Scientist: We start with an antibody Fv against a DUF192 domain-containing protein from Alphaproteobacteria.

Target: MQRVAVAFVVMLTASLSATAAEVQPLEIVTKSGVHVFSVEMAKTEQERATGLMYRKELAEGRGMLFDFSPEQQVSMWMKNTFIPLDMIFIRSDGRILRIAENTEPHSEKIISSGGLAKGVLEVIGGTARKYGIQAGDRVAHPLFGTR

Starting design: VH: EVQLVESGGGLVQPGGSLRLSCAASGFTLSFYGMNWVRQAPGKGLEWVGEIKNKDDGYTTHYAESVKGRFTISRDDSKNSLYLQMNSLKTEDTAVYYCARSTNIPGRVIGYIGSLDPWGQGTTVTVSS VL: DIVMTQTPLSLSVTPGQPASISCKSSQSLVNKHGFTLLNWVLQKPGQSPQRLIYEVSNRFSGVPDRFSGSGSGTDFTLKISRVEAEDVGVYYCMQSLEYPTFGQGTKLEIK

Predicted starting complex, target first:
Amino acid sequence: MQRVAVAFVVMLTASLSATAAEVQPLEIVTKSGVHVFSVEMAKTEQERATGLMYRKELAEGRGMLFDFSPEQQVSMWMKNTFIPLDMIFIRSDGRILRIAENTEPHSEKIISSGGLAKGVLEVIGGTARKYGIQAGDRVAHPLFGTR
Amino acid sequence: EVQLVESGGGLVQPGGSLRLSCAASGFTLSFYGMNWVRQAPGKGLEWVGEIKNKDDGYTTHYAESVKGRFTISRDDSKNSLYLQMNSLKTEDTAVYYCARSTNIPGRVIGYIGSLDPWGQGTTVTVSS
Amino acid sequence: DIVMTQTPLSLSVTPGQPASISCKSSQSLVNKHGFTLLNWVLQKPGQSPQRLIYEVSNRFSGVPDRFSGSGSGTDFTLKISRVEAEDVGVYYCMQSLEYPTFGQGTKLEIK
Repeated sequence: MQRVAVAFVVMLTASLSATAAEVQPLEIVTKSGVHVFSVEMAKTEQERATGLMYRKELAEGRGMLFDFSPEQQVSMWMKNTFIPLDMIFIRSDGRILRIAENTEPHSEKIISSGGLAKGVLEVIGGTARKYGIQAGDRVAHPLFGTR
Repeated sequence: EVQLVESGGGLVQPGGSLRLSCAASGFTLSFYGMNWVRQAPGKGLEWVGEIKNKDDGYTTHYAESVKGRFTISRDDSKNSLYLQMNSLKTEDTAVYYCARSTNIPGRVIGYIGSLDPWGQGTTVTVSS
Repeated sequence: DIVMTQTPLSLSVTPGQPASISCKSSQSLVNKHGFTLLNWVLQKPGQSPQRLIYEVSNRFSGVPDRFSGSGSGTDFTLKISRVEAEDVGVYYCMQSLEYPTFGQGTKLEIK
């Protein structure tokens, strides 16, 4: 009860703080056009560890960009994550390495980048399919030196 | 820099009590499980106990040799870990280390199942 | 308790020669996610313990590539391909499947 209540309060304040925290534009260039997102940044170990845990919703066009500088193998899961997400693993040059689509809420199955990633973009599940986002597409954001 | 520093060691008579402290810096303590590990003179490493992180309810576990006599606590607001040692025995004589679990604290999987960092240790001598 | 048994308990090696340390666990160290929770820790003379290898074979950052870990199930090995003077110390295997337990330690010396 207290741990759940404290985590819930922290996630609610982090969610509200995240709207006031660093939010940046990010673009994905696809065959169907350029798609723009407003992303929260997860730069510290603690911010990456929290990620989108406990969020009850994530609006279309919003997301979180995890900064894993320098480029490295990345493994993540959906522990304590209530909403389905697309996890988009991005190389240092801004090219999409791999997409894990519609990840299952609460799942403790490990999802690995399958190569070196400098960033991970998380958006609401189904986004990649809707916009035709594929491996090899270019992400424009300062993290990758592409904007 | 990620760092752990123990303090509070000293000389105590059998049956006495001591309280050890471990000061953490460079990371958010509430995300991590913490451990006490000891090393008797000329001997190997022996795990003493743990306290889980905030998300795991701060539950504690102890080695059988200290159960009922030692209590681990933490104050995340002060970035501090404590070991209360009661009813001390001569076999409790050791260097005591605090060590952070590298357990996965959330969404990202890291150095799974290890202890890092370790503190410098504080010496407890239980002697008449 | 999961018992960790190391052999040998002491090792004297000519500089530049290989060293090998065995660690056996009383039960499998594989967790529900498929990780094998076997670690190696080094304690240099007069120092606190320090990380070396996690999950059987993965070196921590800063650990020289002459250190390698291997094994599966209950049998594990730490190898040093070419021992250097700075490698002197006591090596412990450690399991973390449940509560950490350590092997007895292997003291590595230069002869």

How does the antibody sit?

Colleague: All structures and affinity changes here are computed predictions, with no measurement to confirm them. H: and L: mark the heavy and light chains, target residues have no prefix, and numbering runs sequentially along each chain.

CDR-H3 makes most of the contact, pairing its backbone with Ala49, Ser75 and Trp77, while H:Arg107 reaches Glu122. In CDR-H1, H:Phe31 and H:Tyr32 meet the helical residues Gln46 and Glu45. From CDR-L1, L:His33 lies against Trp77 and Glu108, and L:Phe35 against Ile110. This is our reference until a mutant improves on it.

Scientist: What does H:R107L do?

Colleague: Besides its salt bridge to Glu122, the arginine hydrogen-bonds to Thr81 and the backbones of Ala49 and Trp77, and rests against Ala49, Met53 and Met76. Leucine is expected to reduce affinity greatly. No reliable pose emerges, so new contacts are unknown, but a hydrocarbon side chain cannot replace the charge or side-chain hydrogen bonds.

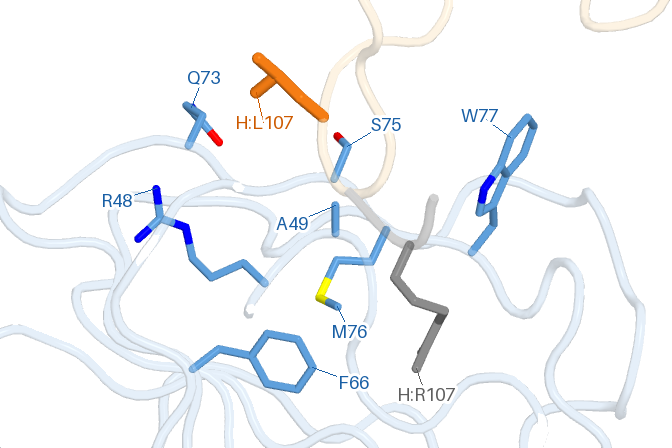
H:R107L laid onto the earlier pose, with the old side chain gray, the new one orange, and target residues including Ala49, Met76 and Trp77 blue. Only one of the repeated predictions is pictured each time, with dashes for its possible hydrogen bonds; some don't hold up in repeat predictions, and the text doesn't count them.

Scientist: And H:I109L?

Colleague: The isoleucine pairs its backbone with Ser75 and touches Ser75, Met76, Trp77 and Ile110. The mutation is expected to reduce affinity. Leucine keeps everything except Met76. Its different branching may fit this strand less well, though that lost contact need not be the cause.

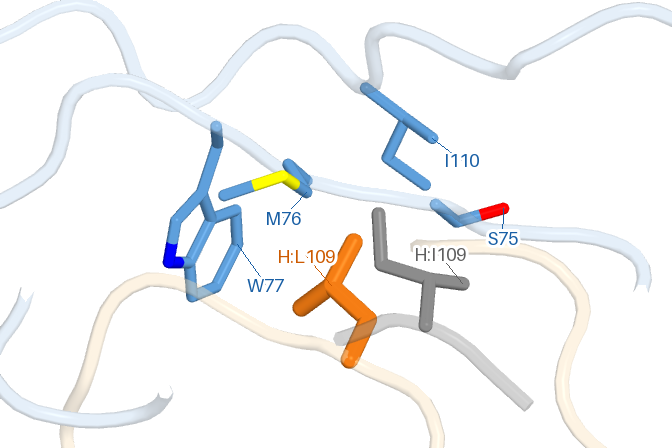
H:I109L with Ser75, Met76, Trp77 and Ile110.

Scientist: What about H:P105V?

Colleague: The proline only grazes Ala49. Valine is expected to enhance affinity, and this mutant becomes the reference. It too just grazes Ala49, but H:Thr28 now hydrogen-bonds to Glu45, and H:Phe31 leans on that glutamate. Perhaps a small side chain without proline's ring lets CDR-H1 settle against the helix.

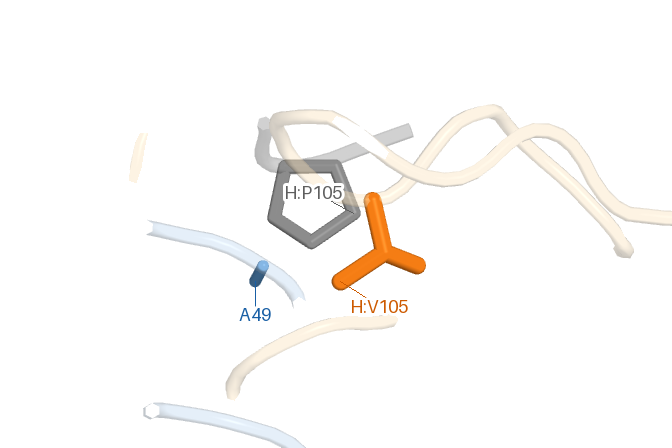
H:P105V beside Ala49.

Scientist: How does H:G110L fare?

Colleague: The glycine has no lasting target contact. This mutation is expected to enhance affinity greatly, and it joins H:P105V in the reference. Leucine nestles against Phe68, Gln72 and Val74, and H:Tyr111 gains packing and a hydrogen bond with Gln72. Covering that largely nonpolar loop patch probably outweighs the Trp77 contacts that H:Ile109 and L:His33 lose.

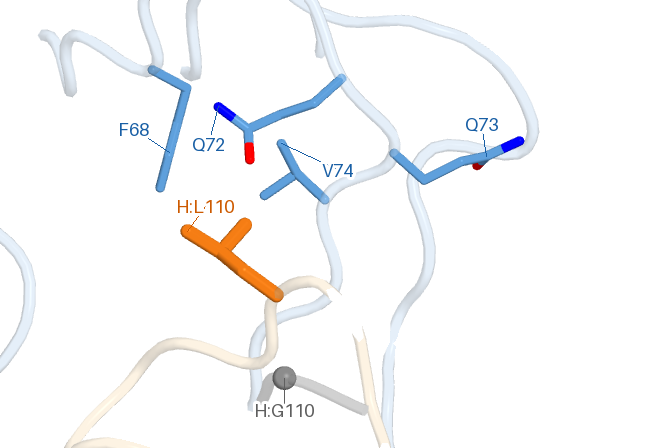
H:G110L with Phe68, Gln72, Gln73 and Val74.

Scientist: What happens with H:S101E?

Colleague: The serine makes no stable contact with the target. Glutamate is expected to reduce affinity. It makes none either, so contacts don't explain the result. A longer, charged side chain may be awkward at the base of CDR-H3.

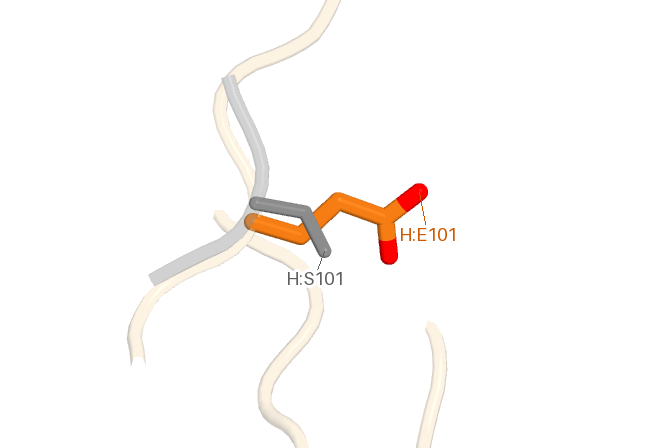
H:S101E, with no target residue near enough to draw.

Scientist: And H:F31L, in CDR-H1?

Colleague: The phenylalanine lies against Glu45, Gln46 and Ala49. A large reduction in affinity is expected. Leucine touches the same residues, yet H:Leu110 loses Gln72 and Val74, and H:Tyr111 loses its hydrogen bond to Gln72. The broad ring may hold the antibody at an angle that supports those contacts.

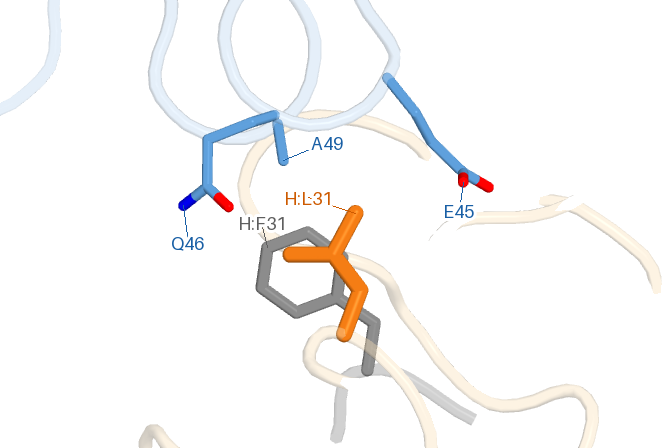
H:F31L with Glu45, Gln46 and Ala49.

Scientist: What does H:R107Y give?

Colleague: The arginine still bonds to Glu122, Thr81 and Trp77 from beside the methionines. Tyrosine is expected to reduce affinity sharply. Its complex is too uncertain to describe, but a rigid, neutral ring is plausibly a poor substitute for a flexible cation.

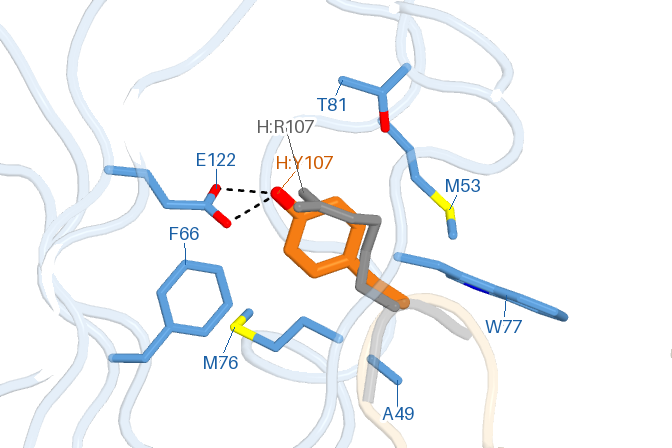
H:R107Y with target residues including Met53, Thr81 and Glu122.

Scientist: And H:R107H?

Colleague: It replaces the same arginine contacts, and affinity is expected to be greatly reduced. Histidine keeps the backbone pairing, reaches Gly51 and Phe66, and hydrogen-bonds to Glu122, but lacks the salt bridge and the Thr81 bond. Elsewhere, H:Leu110 loses Phe68 and CDR-H1 loses some contact with Glu45. Gains such as a salt bridge from H:Asp56 to Lys79 apparently cannot compensate.

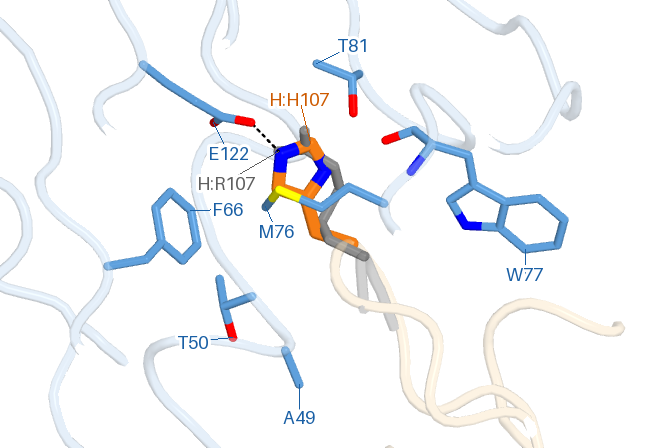
H:R107H with target residues including Phe66, Thr81 and Glu122.

Scientist: How does H:R107L behave in the current reference?

Colleague: The arginine's partners, including Glu122 and Thr81, are as they were at the start. Leucine is expected to reduce affinity. This time there is a usable pose, with backbone pairing intact and packing against Thr50, Gly51, Met53 and Trp77. The missing polar side-chain bonds are the likely cost.

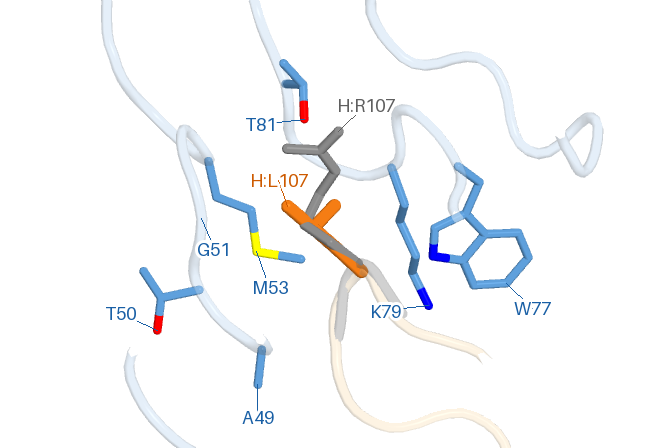
H:R107L with target residues including Thr50, Gly51, Met53 and Trp77.

Scientist: What about H:T102H?

Colleague: The threonine has no persistent target contact. Histidine is expected to enhance affinity greatly, so the reference takes it on. It has no steady target partner either, and H:Ile109 loses Ile110, leaving the gain unexplained by contacts. An effect on the shape of CDR-H3 is one possibility.

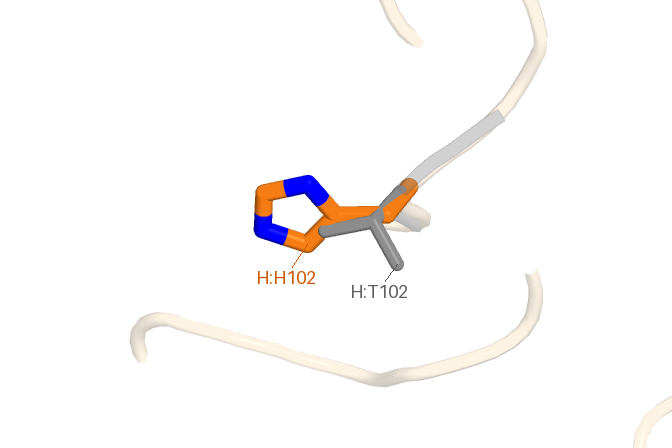
H:T102H, with no target residue close enough to show.

Scientist: On the light chain, what does L:N58T do?

Colleague: This CDR-L2 asparagine only brushes Gln73. Affinity is expected to stay about the same, and the reference stands. Threonine brushes Gln73 too, suggesting that neither contributes much at this edge.

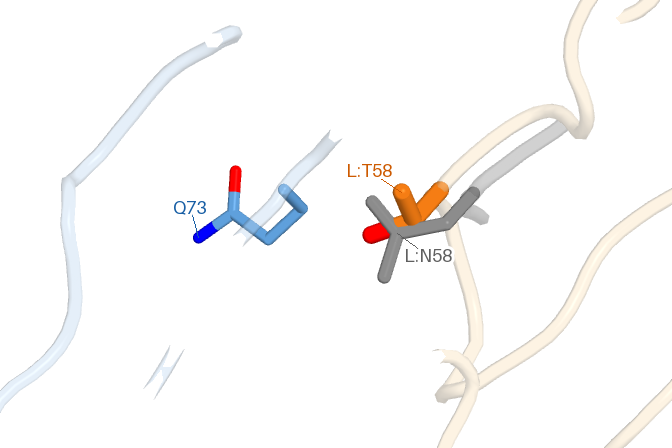
L:N58T beside Gln73.

Scientist: And H:Y111Q?

Colleague: The tyrosine lies against Gln72 and hydrogen-bonds to it. Little change in affinity is expected, so tyrosine stays. Glutamine scarcely reaches Gln72, which suggests that this contact is worth little, perhaps because water can satisfy the same groups.

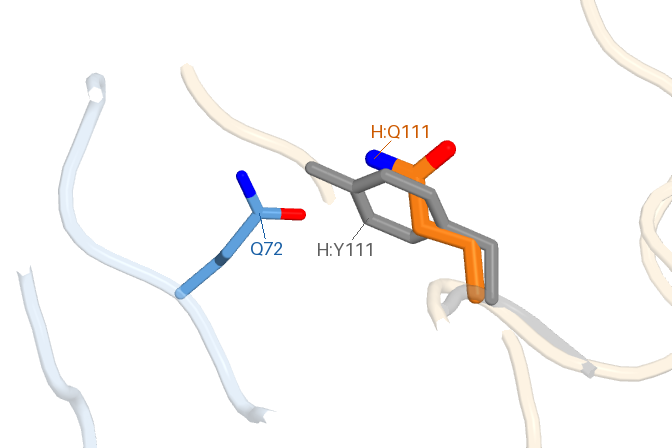
H:Y111Q beside Gln72.

Scientist: What comes of H:S114G?

Colleague: The serine has no regular target partner. Glycine is expected to reduce affinity greatly. It has no partner either, but H:Leu110 loses Gln72 and Val74 and H:Tyr111 loses its hydrogen bond, while H:Ile109 regains Trp77 and Ile110. Glycine's flexibility may let the loop slip from the Val74 patch.

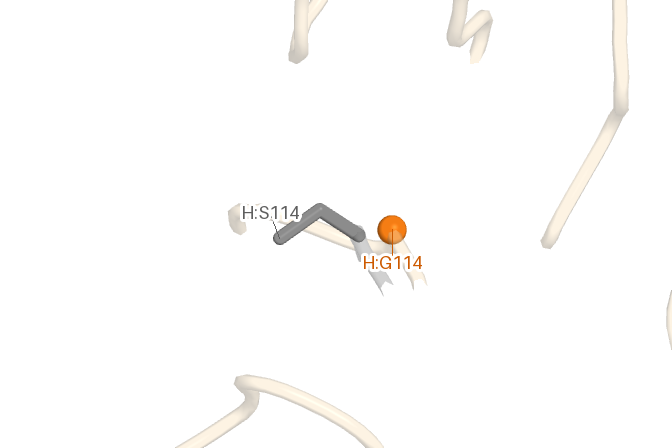
H:S114G, with the old binder laid onto the new pose and no target residue near enough to draw.

Scientist: How about H:V105Y?

Colleague: The valine makes only glancing contact with Ala49. Tyrosine is expected to reduce affinity. Its contact is just as faint, so the interface offers no clear reason. Since valine outperforms both proline and tyrosine in the predictions, the loop may prefer a compact residue without a ring.

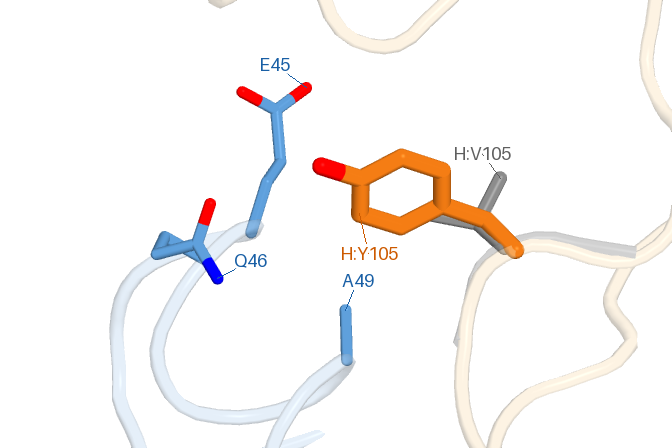
H:V105Y with Glu45, Gln46 and Ala49.

Scientist: What does H:R107Y do with H:His102 present?

Colleague: The arginine retains its network and now also rests against Trp77. The mutation is again expected to reduce affinity greatly. Tyrosine keeps the backbone pairing, fits among Met53, Phe66 and Met76, and hydrogen-bonds to Glu122. As with histidine, that seems no substitute for the salt bridge and the Thr81 bond.

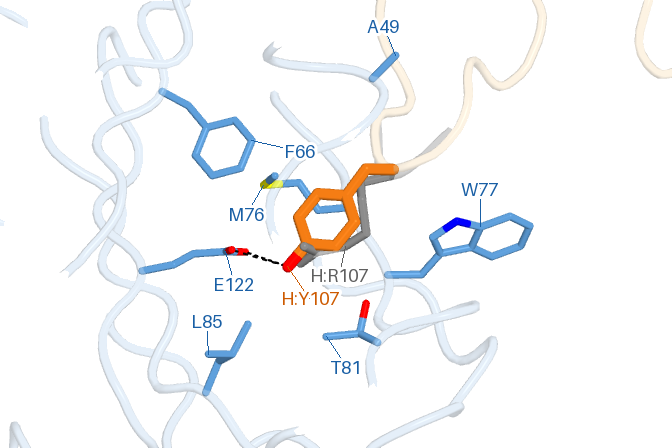
H:R107Y with target residues including Phe66, Met76, Thr81 and Glu122.

Scientist: And H:I109Y?

Colleague: The isoleucine now touches Ser75 and Met76, with its backbone bonded to Ser75. Affinity is expected to be essentially unchanged, so isoleucine stays. Tyrosine keeps both Ser75 interactions and loses Met76. Leucine also loses Met76, in an earlier reference, so that contact alone cannot explain their different outcomes.

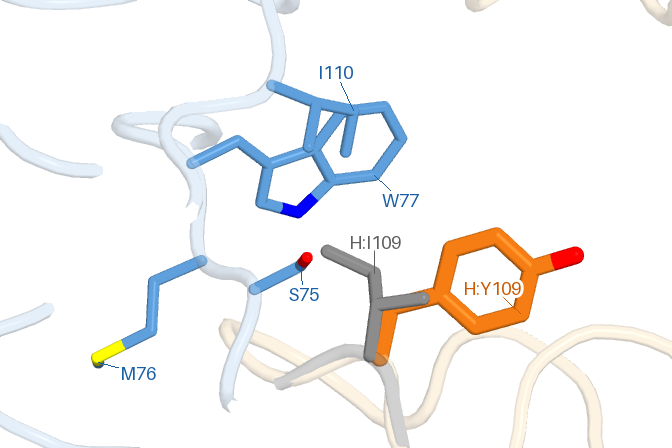
H:I109Y with Ser75, Met76, Trp77 and Ile110.

Scientist: Which design comes out best?

Colleague: The one carrying H:P105V, H:G110L and H:T102H. Together they are expected to enhance affinity greatly over the start, and the interface is predicted with confidence.

Final design: VH: EVQLVESGGGLVQPGGSLRLSCAASGFTLSFYGMNWVRQAPGKGLEWVGEIKNKDDGYTTHYAESVKGRFTISRDDSKNSLYLQMNSLKTEDTAVYYCARSHNIVGRVILYIGSLDPWGQGTTVTVSS VL: DIVMTQTPLSLSVTPGQPASISCKSSQSLVNKHGFTLLNWVLQKPGQSPQRLIYEVSNRFSGVPDRFSGSGSGTDFTLKISRVEAEDVGVYYCMQSLEYPTFGQGTKLEIK

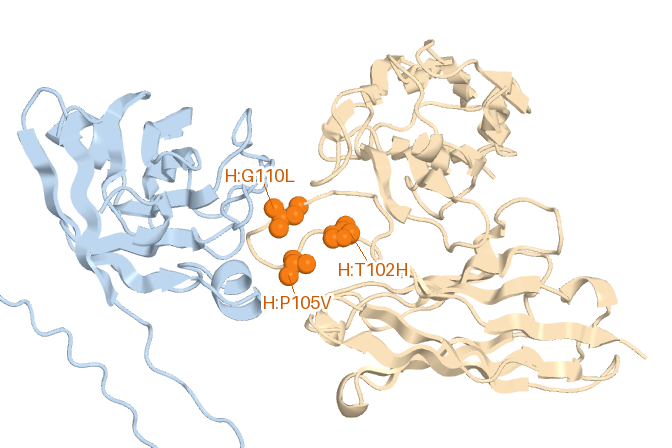
The whole final complex, with the target pale blue, the binder pale orange, and side chains that differ from the start as orange spheres.

Scientist: So what does this target want from a binder?

Colleague: The predictions favor a CDR-H3 that pairs its backbone with Ala49, Ser75 and Trp77 and delivers H:Arg107 to Glu122 and Thr81. They favor a hydrophobic side chain, H:Leu110, on Phe68 and Val74, and an aromatic one, H:Phe31, against the helix at Glu45 and Gln46. Compact H:Val105, H:His102 and the small polar H:Ser101 and H:Ser114 are preferred despite little or no target contact, possibly because they shape the loop.

There is latitude for glutamine at H:111, threonine at L:58 and tyrosine at H:109. The predictions argue against leucine at H:109, glutamate at H:101 and tyrosine at H:105, and most strongly against leucine at H:31, glycine at H:114, or trading H:Arg107 for leucine, histidine or tyrosine.